# Side chains at the interface of a minibinder and tRNA-specific adenosine deaminase

The target is tRNA-specific adenosine deaminase from Eubacteriales: MRHEDWMRHALDEAKQALILNEVPIGAVLVLKGRVLATAHNQKEHDQDPTAHAEILAIRRAAEAIGHWRLSDASLYVTLEPCPMCAGAIVQARIKHLVYGASDPKGGAVESVTKLLQNKLWNHKVEVTAGVLEEECAKLLKDFFRNKRV

The starting minibinder is: QLLSDEEAEKYLKKAIPYEIFVIRALEKGKYSKKERKEIKEAFKKASALFDKILKEAKNPDKILAKSAEEYRKMAQ

Predicted structure:
Amino acid sequence: MRHEDWMRHALDEAKQALILNEVPIGAVLVLKGRVLATAHNQKEHDQDPTAHAEILAIRRAAEAIGHWRLSDASLYVTLEPCPMCAGAIVQARIKHLVYGASDPKGGAVESVTKLLQNKLWNHKVEVTAGVLEEECAKLLKDFFRNKRV
Amino acid sequence: QLLSDEEAEKYLKKAIPYEIFVIRALEKGKYSKKERKEIKEAFKKASALFDKILKEAKNPDKILAKSAEEYRKMAQ
């Protein structure tokens, strides 16, 4: 399985958020070649500060399979997870986090902090960064530029 | 006895509409007991088709590698 193919799927979700005038962040949760869930940021639509793409994807995947452990699943997200979402990824027992663009102001994987490297966590998450990074970053840059117009 | 790549790809293409149904239904966030049963049945059908590919395909990894693109194509 190629990470780029799944990240393109997450980018499609991000573009749906853009159409809805939400911050264009998308996520796809995959298990054994299957899409378990897709999501995009819905913070403004839902008036819910926790309605991040990662949180919605995790919740929808758990609902679909009927239990909370998403063991062996890979989460593809277009932007580096914040502290809340990094914690949720660990709680869901996700095996692999793959993200696109870095978030220097809020990213909790490599940027502001490195939450997933903490030895005190009871679950280890494999991390792959920078997949389709330029496309993921451009979508966000274009969104914030257009908000000033 | 093993499924050819062509036969296995047909099972993949049959599975993906069930996955799309489940994903879109769960995005709505609210559903009746009947709708929840339909979601569970669709998830089971997709799972059985993916399991068949995993167990019976000549080249299961090759077929499953097409999953992301087939999903994206059908979901548009």

All structures and mutational effects described here come from computation, with no experimental measurement.

## Helix 1 and the adjoining loop

Mutating the binder's isoleucine 23 to leucine lowers predicted affinity. Ile23, in helix 1, lies against a target strand from Val35 to Thr38, whereas the leucine variant cannot be reliably placed on the target. The two side chains are equally large and hydrophobic, so the fit probably depends on where they branch.

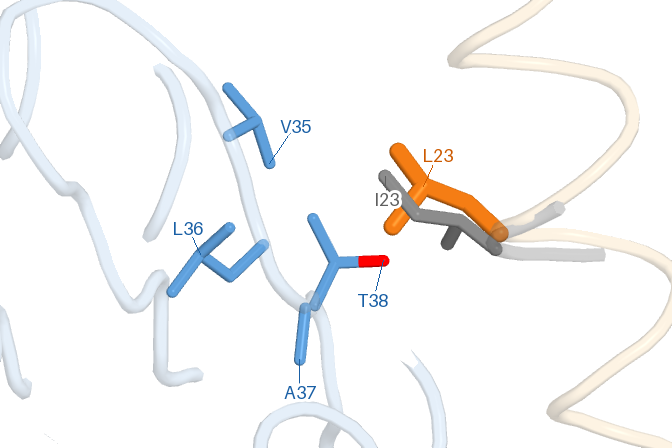
Isoleucine 23 to leucine beside target Val35 to Thr38, with the old side chain gray, the new one orange and target residues blue. Only one of the repeated predictions is pictured each time, with dashes for its possible hydrogen bonds; the discussion ignores those that don't recur across predictions.

With tyrosine 31 to lysine, the design is expected to be a much stronger binder. In the binder's loop, Tyr31 hydrogen-bonds to target Glu63. Lysine makes this a salt bridge, and the added charge attraction plausibly explains the gain. Binder Tyr71 also picks up contacts with target Trp6, Arg34 and the Val35 backbone. This variant becomes the parent, the design on which further mutations are made and judged.

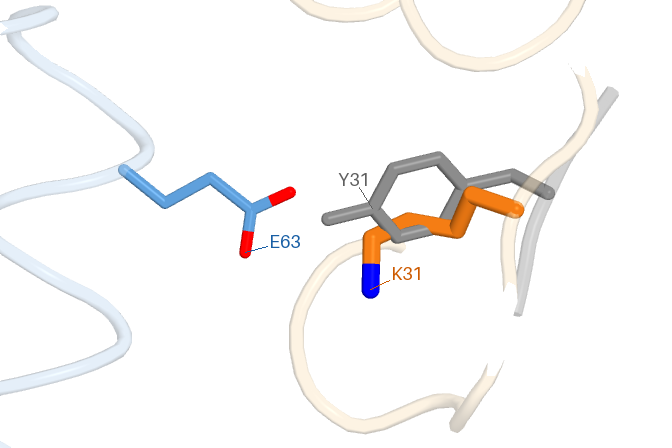
Tyrosine 31 to lysine beside target Glu63.

## Helix 3 and the target's N-terminal helix

Predicted affinity falls on changing alanine 68 to proline. Both residues rest against target Asp5 and Trp6, so the contacts do not explain the loss. Proline lacks the backbone NH used in helical hydrogen bonding, which may carry a cost in helix 3.

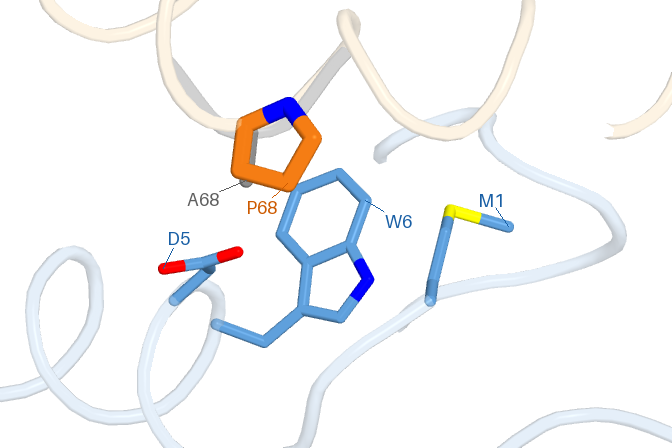
Alanine 68 to proline near target Met1, Asp5 and Trp6.

Arginine 72 to glutamine is expected to give a much weaker binder. Binder Arg72 lies along target Arg8 and His9 and forms a salt bridge with Asp12. Glutamine is shorter and neutral, and losing the charge pair may be why no dependable binding mode emerges.

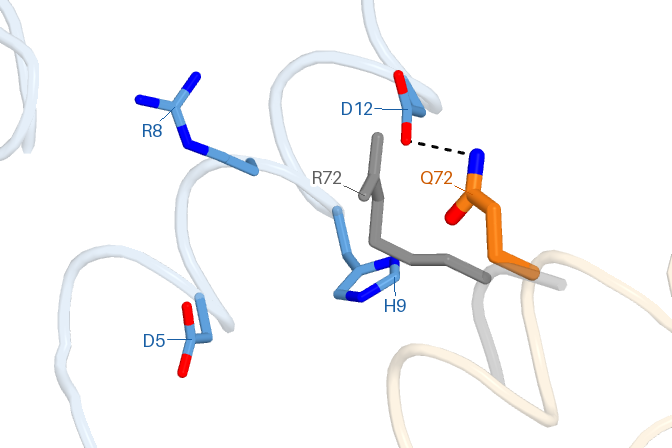
Arginine 72 to glutamine near target Asp5, Arg8, His9 and Asp12.

## Around target Arg34

Combining glutamate 19 to aspartate, phenylalanine 50 to isoleucine and tyrosine 71 to leucine makes predicted affinity fall sharply. Binder Asp19 keeps the salt bridge to target Arg34 but loses the packing, while Ile50 still touches that arginine. Leu71 retains target His9 and Val35 but gives up Trp6, Arg34 and the hydrogen bond to the Val35 backbone. Losing tyrosine's broad ring and hydroxyl is a plausible cause, though the mutations are not separated here.

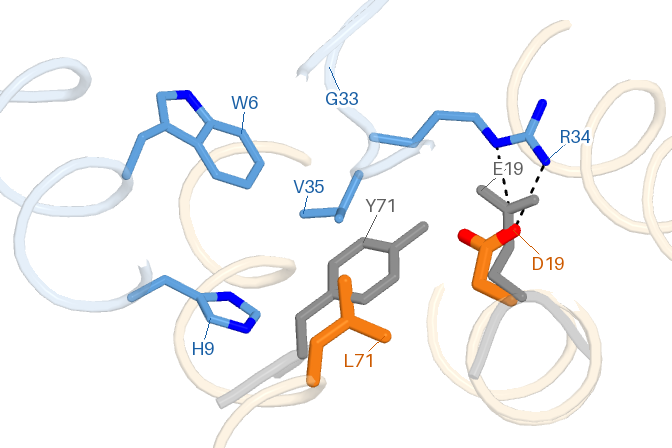
Tyrosine 71 to leucine and glutamate 19 to aspartate, with target Trp6, His9, Arg34 and Val35.

A variant carrying glutamate 19 to glutamine, phenylalanine 50 to tyrosine and alanine 68 to proline is expected to be a far weaker binder. Its position on the target is uncertain. Glutamine removes the charge that pairs with target Arg34, tyrosine adds a hydroxyl nearby, and the proline is already unfavorable alone in this parent. Any of them could contribute.

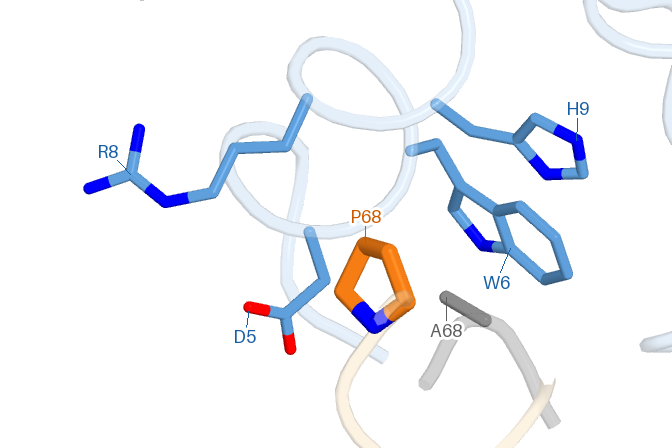
Alanine 68 to proline, overlaid on the parent's pose, near target Asp5, Trp6, Arg8 and His9.

## Target Glu63 and Asp12

Changing lysine 31 to asparagine brings a large fall in predicted affinity. The salt bridge to target Glu63 disappears, and the short, neutral asparagine finds no lasting partner. Binder Tyr71 also loses the contacts it gained with Lys31, and a new hydrogen bond from binder Glu19 to the backbone of target Val35 does not compensate. This loop position appears to benefit from both reach and positive charge.

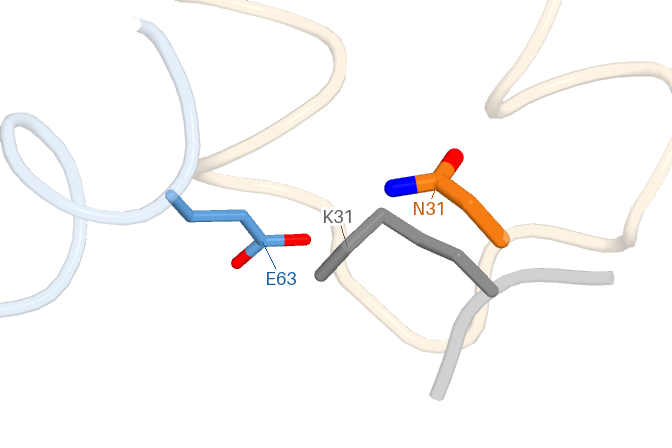
Lysine 31 to asparagine beside target Glu63.

With arginine 72 to tyrosine, the design is expected to bind much more weakly. The ring still meets target His9, but the Arg8 contact and Asp12 salt bridge are gone, and binder Phe43 and Tyr71 lose some packing. Since an amide and an aromatic ring both fare badly at position 72, the long, positively charged side chain is probably what counts.

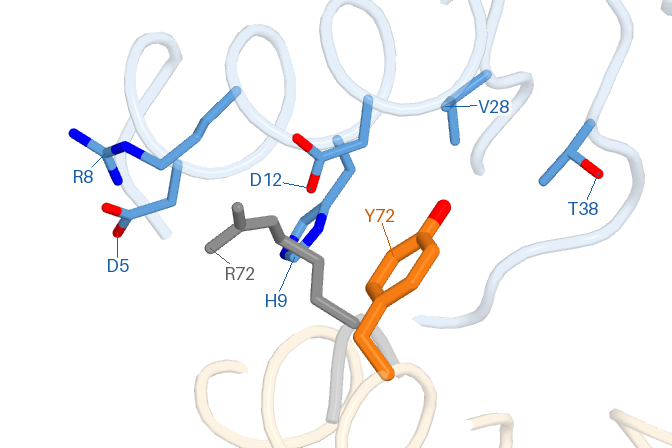
Arginine 72 to tyrosine among target residues including Arg8, His9 and Asp12.

## The target strand and its hydrophobic neighbors

Together, glutamate 19 to tryptophan, phenylalanine 43 to glutamate and alanine 68 to valine lower predicted affinity steeply. No trustworthy model of the complex results. In the parent, Phe43 of helix 2 sits against target Arg34, Leu36, Ala64 and Ile65, a largely hydrophobic patch where burying a carboxylate should be costly. Tryptophan also cannot preserve the Arg34 salt bridge, so the blame may be shared.

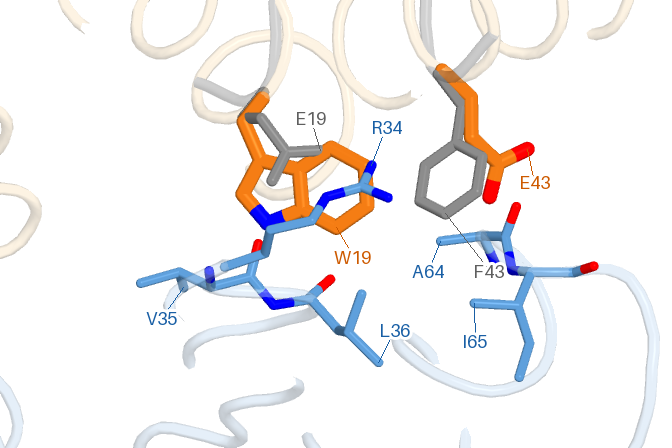
Phenylalanine 43 to glutamate and glutamate 19 to tryptophan, overlaid on the parent's pose, with target Arg34, Val35, Leu36, Ala64 and Ile65.

The combination of isoleucine 23 to tyrosine, phenylalanine 43 to glutamate and alanine 65 to methionine is expected to be a much weaker binder. It sits differently on the target. Binder residue 23 leaves target Val35 and Thr38 for Leu31 and Ile65, and Glu43 makes no stable contact. Binder Met65 reaches target Trp6, His9, Val28 and Val35, whereas the alanine has no steady partner. New contacts evidently need not repay the loss of the original arrangement.

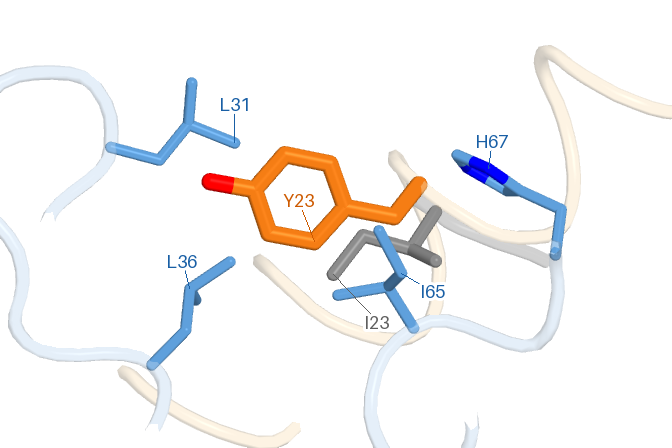
Isoleucine 23 to tyrosine, with the parent overlaid on the new pose, near target Leu31, Leu36, Ile65 and His67.

On its own, glutamate 19 to aspartate raises predicted affinity. Like glutamate, Asp19 both touches target Arg34 and forms a salt bridge with it. The backbone of binder Phe43 gains a hydrogen bond to the same arginine, although Tyr71 loses contact with target His9. The shorter acid may hold Arg34 in a more useful position. This variant becomes the parent, and it suggests that the earlier loss involving Asp19 arises from the mutations at 50 and 71, or from the combination.

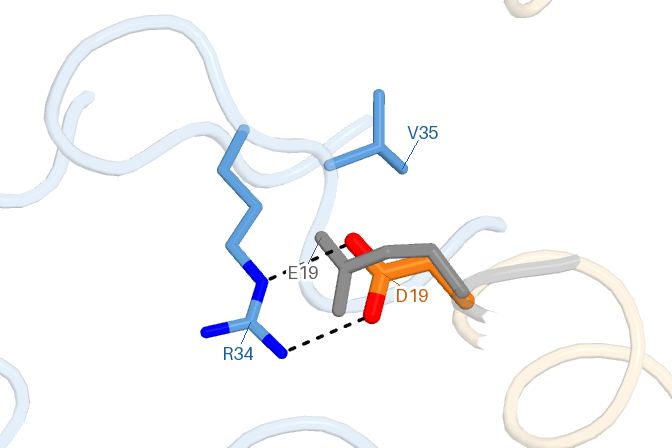
Glutamate 19 to aspartate beside target Arg34 and Val35.

## Along the target's N-terminal region

Predicted affinity drops with alanine 68 to glutamate. Contact with target Asp5 and Trp6 persists, but the new carboxylate lies close to that of Asp5, and the two likely repel.

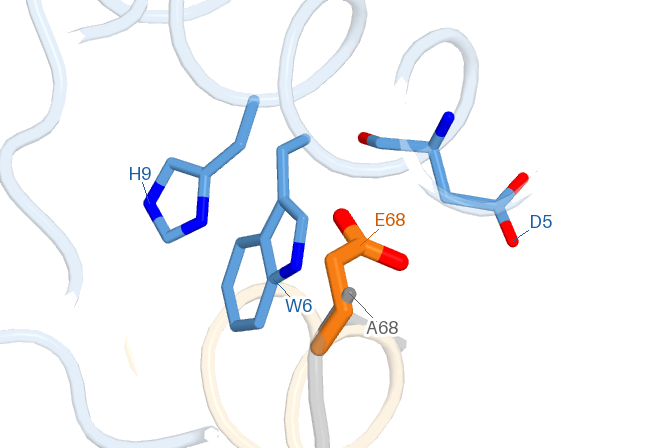
Alanine 68 to glutamate near target Asp5, Trp6 and His9.

Mutating alanine 65 to valine is expected to weaken binding greatly. Binder Ala65 only grazes target Met1, yet the variant has no well-defined placement. So slight a contact explains little, though valine's branching next to the backbone may disturb helix 3.

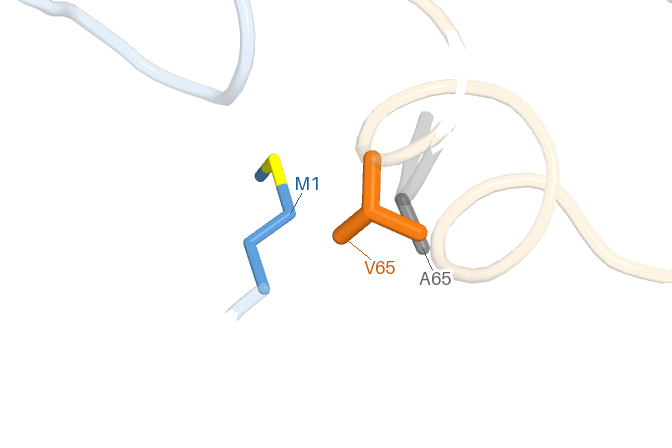
Alanine 65 to valine, overlaid on the parent's pose, near target Met1.

When glutamate 27 to lysine, alanine 68 to proline and glutamate 70 to leucine are made together, predicted affinity rises. Binder Glu27, in helix 1, sits near the like charge of target Glu13. Lys27 forms a salt bridge there instead, keeps the contact with target Arg60, and both touches and hydrogen-bonds to Thr38.

In helix 3, Pro68 retains alanine's contacts, neighboring Ser67 gains one with target Trp6, and position 70 has no steady partner before or after. The charge reversal is the likeliest source of the gain, particularly as proline alone is unfavorable in an earlier parent, but no variant isolates it. All three mutations pass into the new parent.

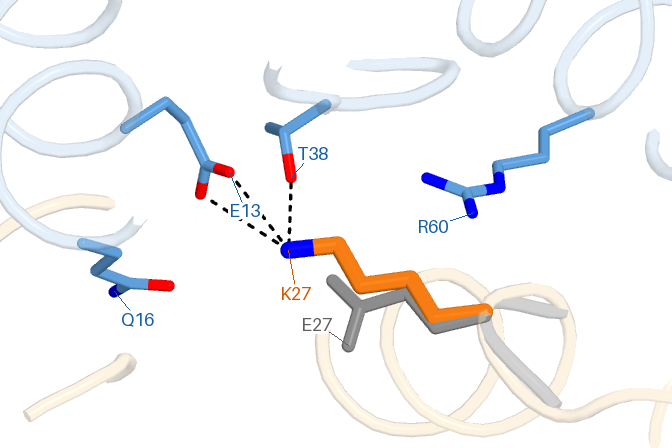
Glutamate 27 to lysine among target Glu13, Gln16, Thr38 and Arg60.

Proline 68 to serine leaves predicted affinity essentially unchanged. Serine stays against target Trp6 and hydrogen-bonds to His9 through both side chain and backbone. However, it loses target Asp5, and binder Ser67 loses Trp6. Gains and losses seem to cancel, and the parent keeps Pro68.

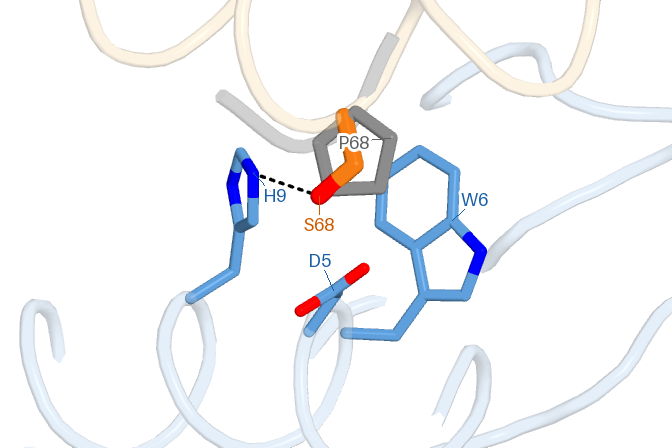
Proline 68 to serine near target Asp5, Trp6 and His9.

## Helix 2 and the hydrophobic patch

The phenylalanine 43 to leucine variant is expected to be a weaker binder. Phe43 spans target Arg34, Leu36, Ala64 and Ile65, while leucine reaches only Ala64 and loses the backbone hydrogen bond to Arg34. Hydrophobicity alone seems insufficient without the breadth of the ring.

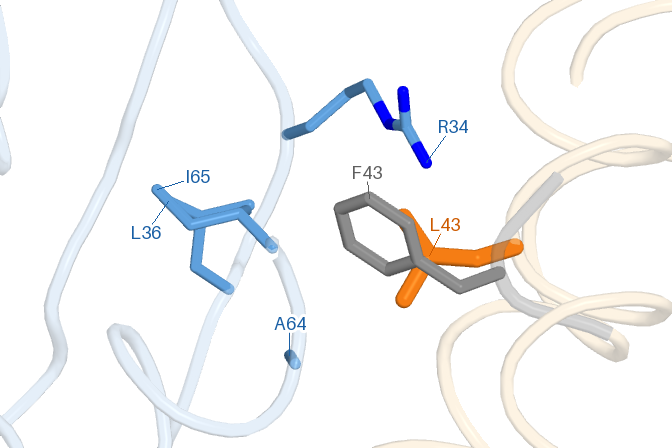
Phenylalanine 43 to leucine beside target Arg34, Leu36, Ala64 and Ile65.

## The interface as a whole

The best design carries Asp19, Lys27, Lys31, Pro68 and Leu70, and is expected to be a much stronger binder than the starting design.

Its sequence is: QLLSDEEAEKYLKKAIPYDIFVIRALKKGKKSKKERKEIKEAFKKASALFDKILKEAKNPDKILAKSPELYRKMAQ

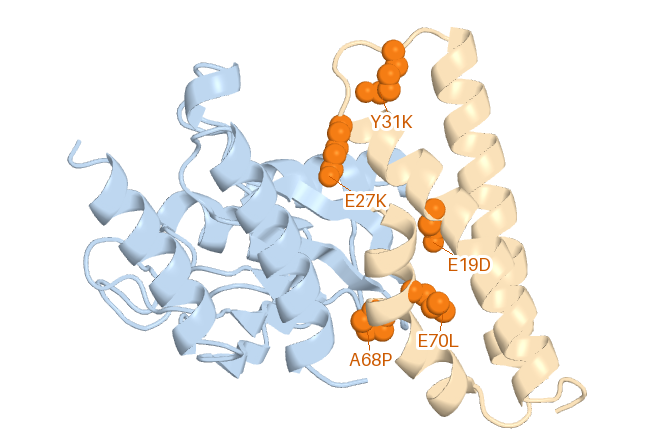
The final complex, with the target pale blue, the binder pale orange and side chains that differ from the start as orange spheres.

The predictions favor a binder that complements the target's charges: aspartate at 19 for target Arg34, lysine at 31 for Glu63, arginine at 72 for Asp12 and, less certainly, lysine at 27 for Glu13. They also favor specific shapes, with binder Ile23 on the target strand, Phe43 across the hydrophobic patch and probably Tyr71 against target Trp6 and Val35. Binder Leu26, Ser47, Phe50 and Ser67 add modelled contacts but are not tested individually.

On the binder, the predictions argue against acids facing target Asp5 or, probably, Glu13, neutral replacements at 31 and 72, leucine at 23 or 43, and valine in place of the small Ala65. At position 68, serine and proline serve about equally well in the final design.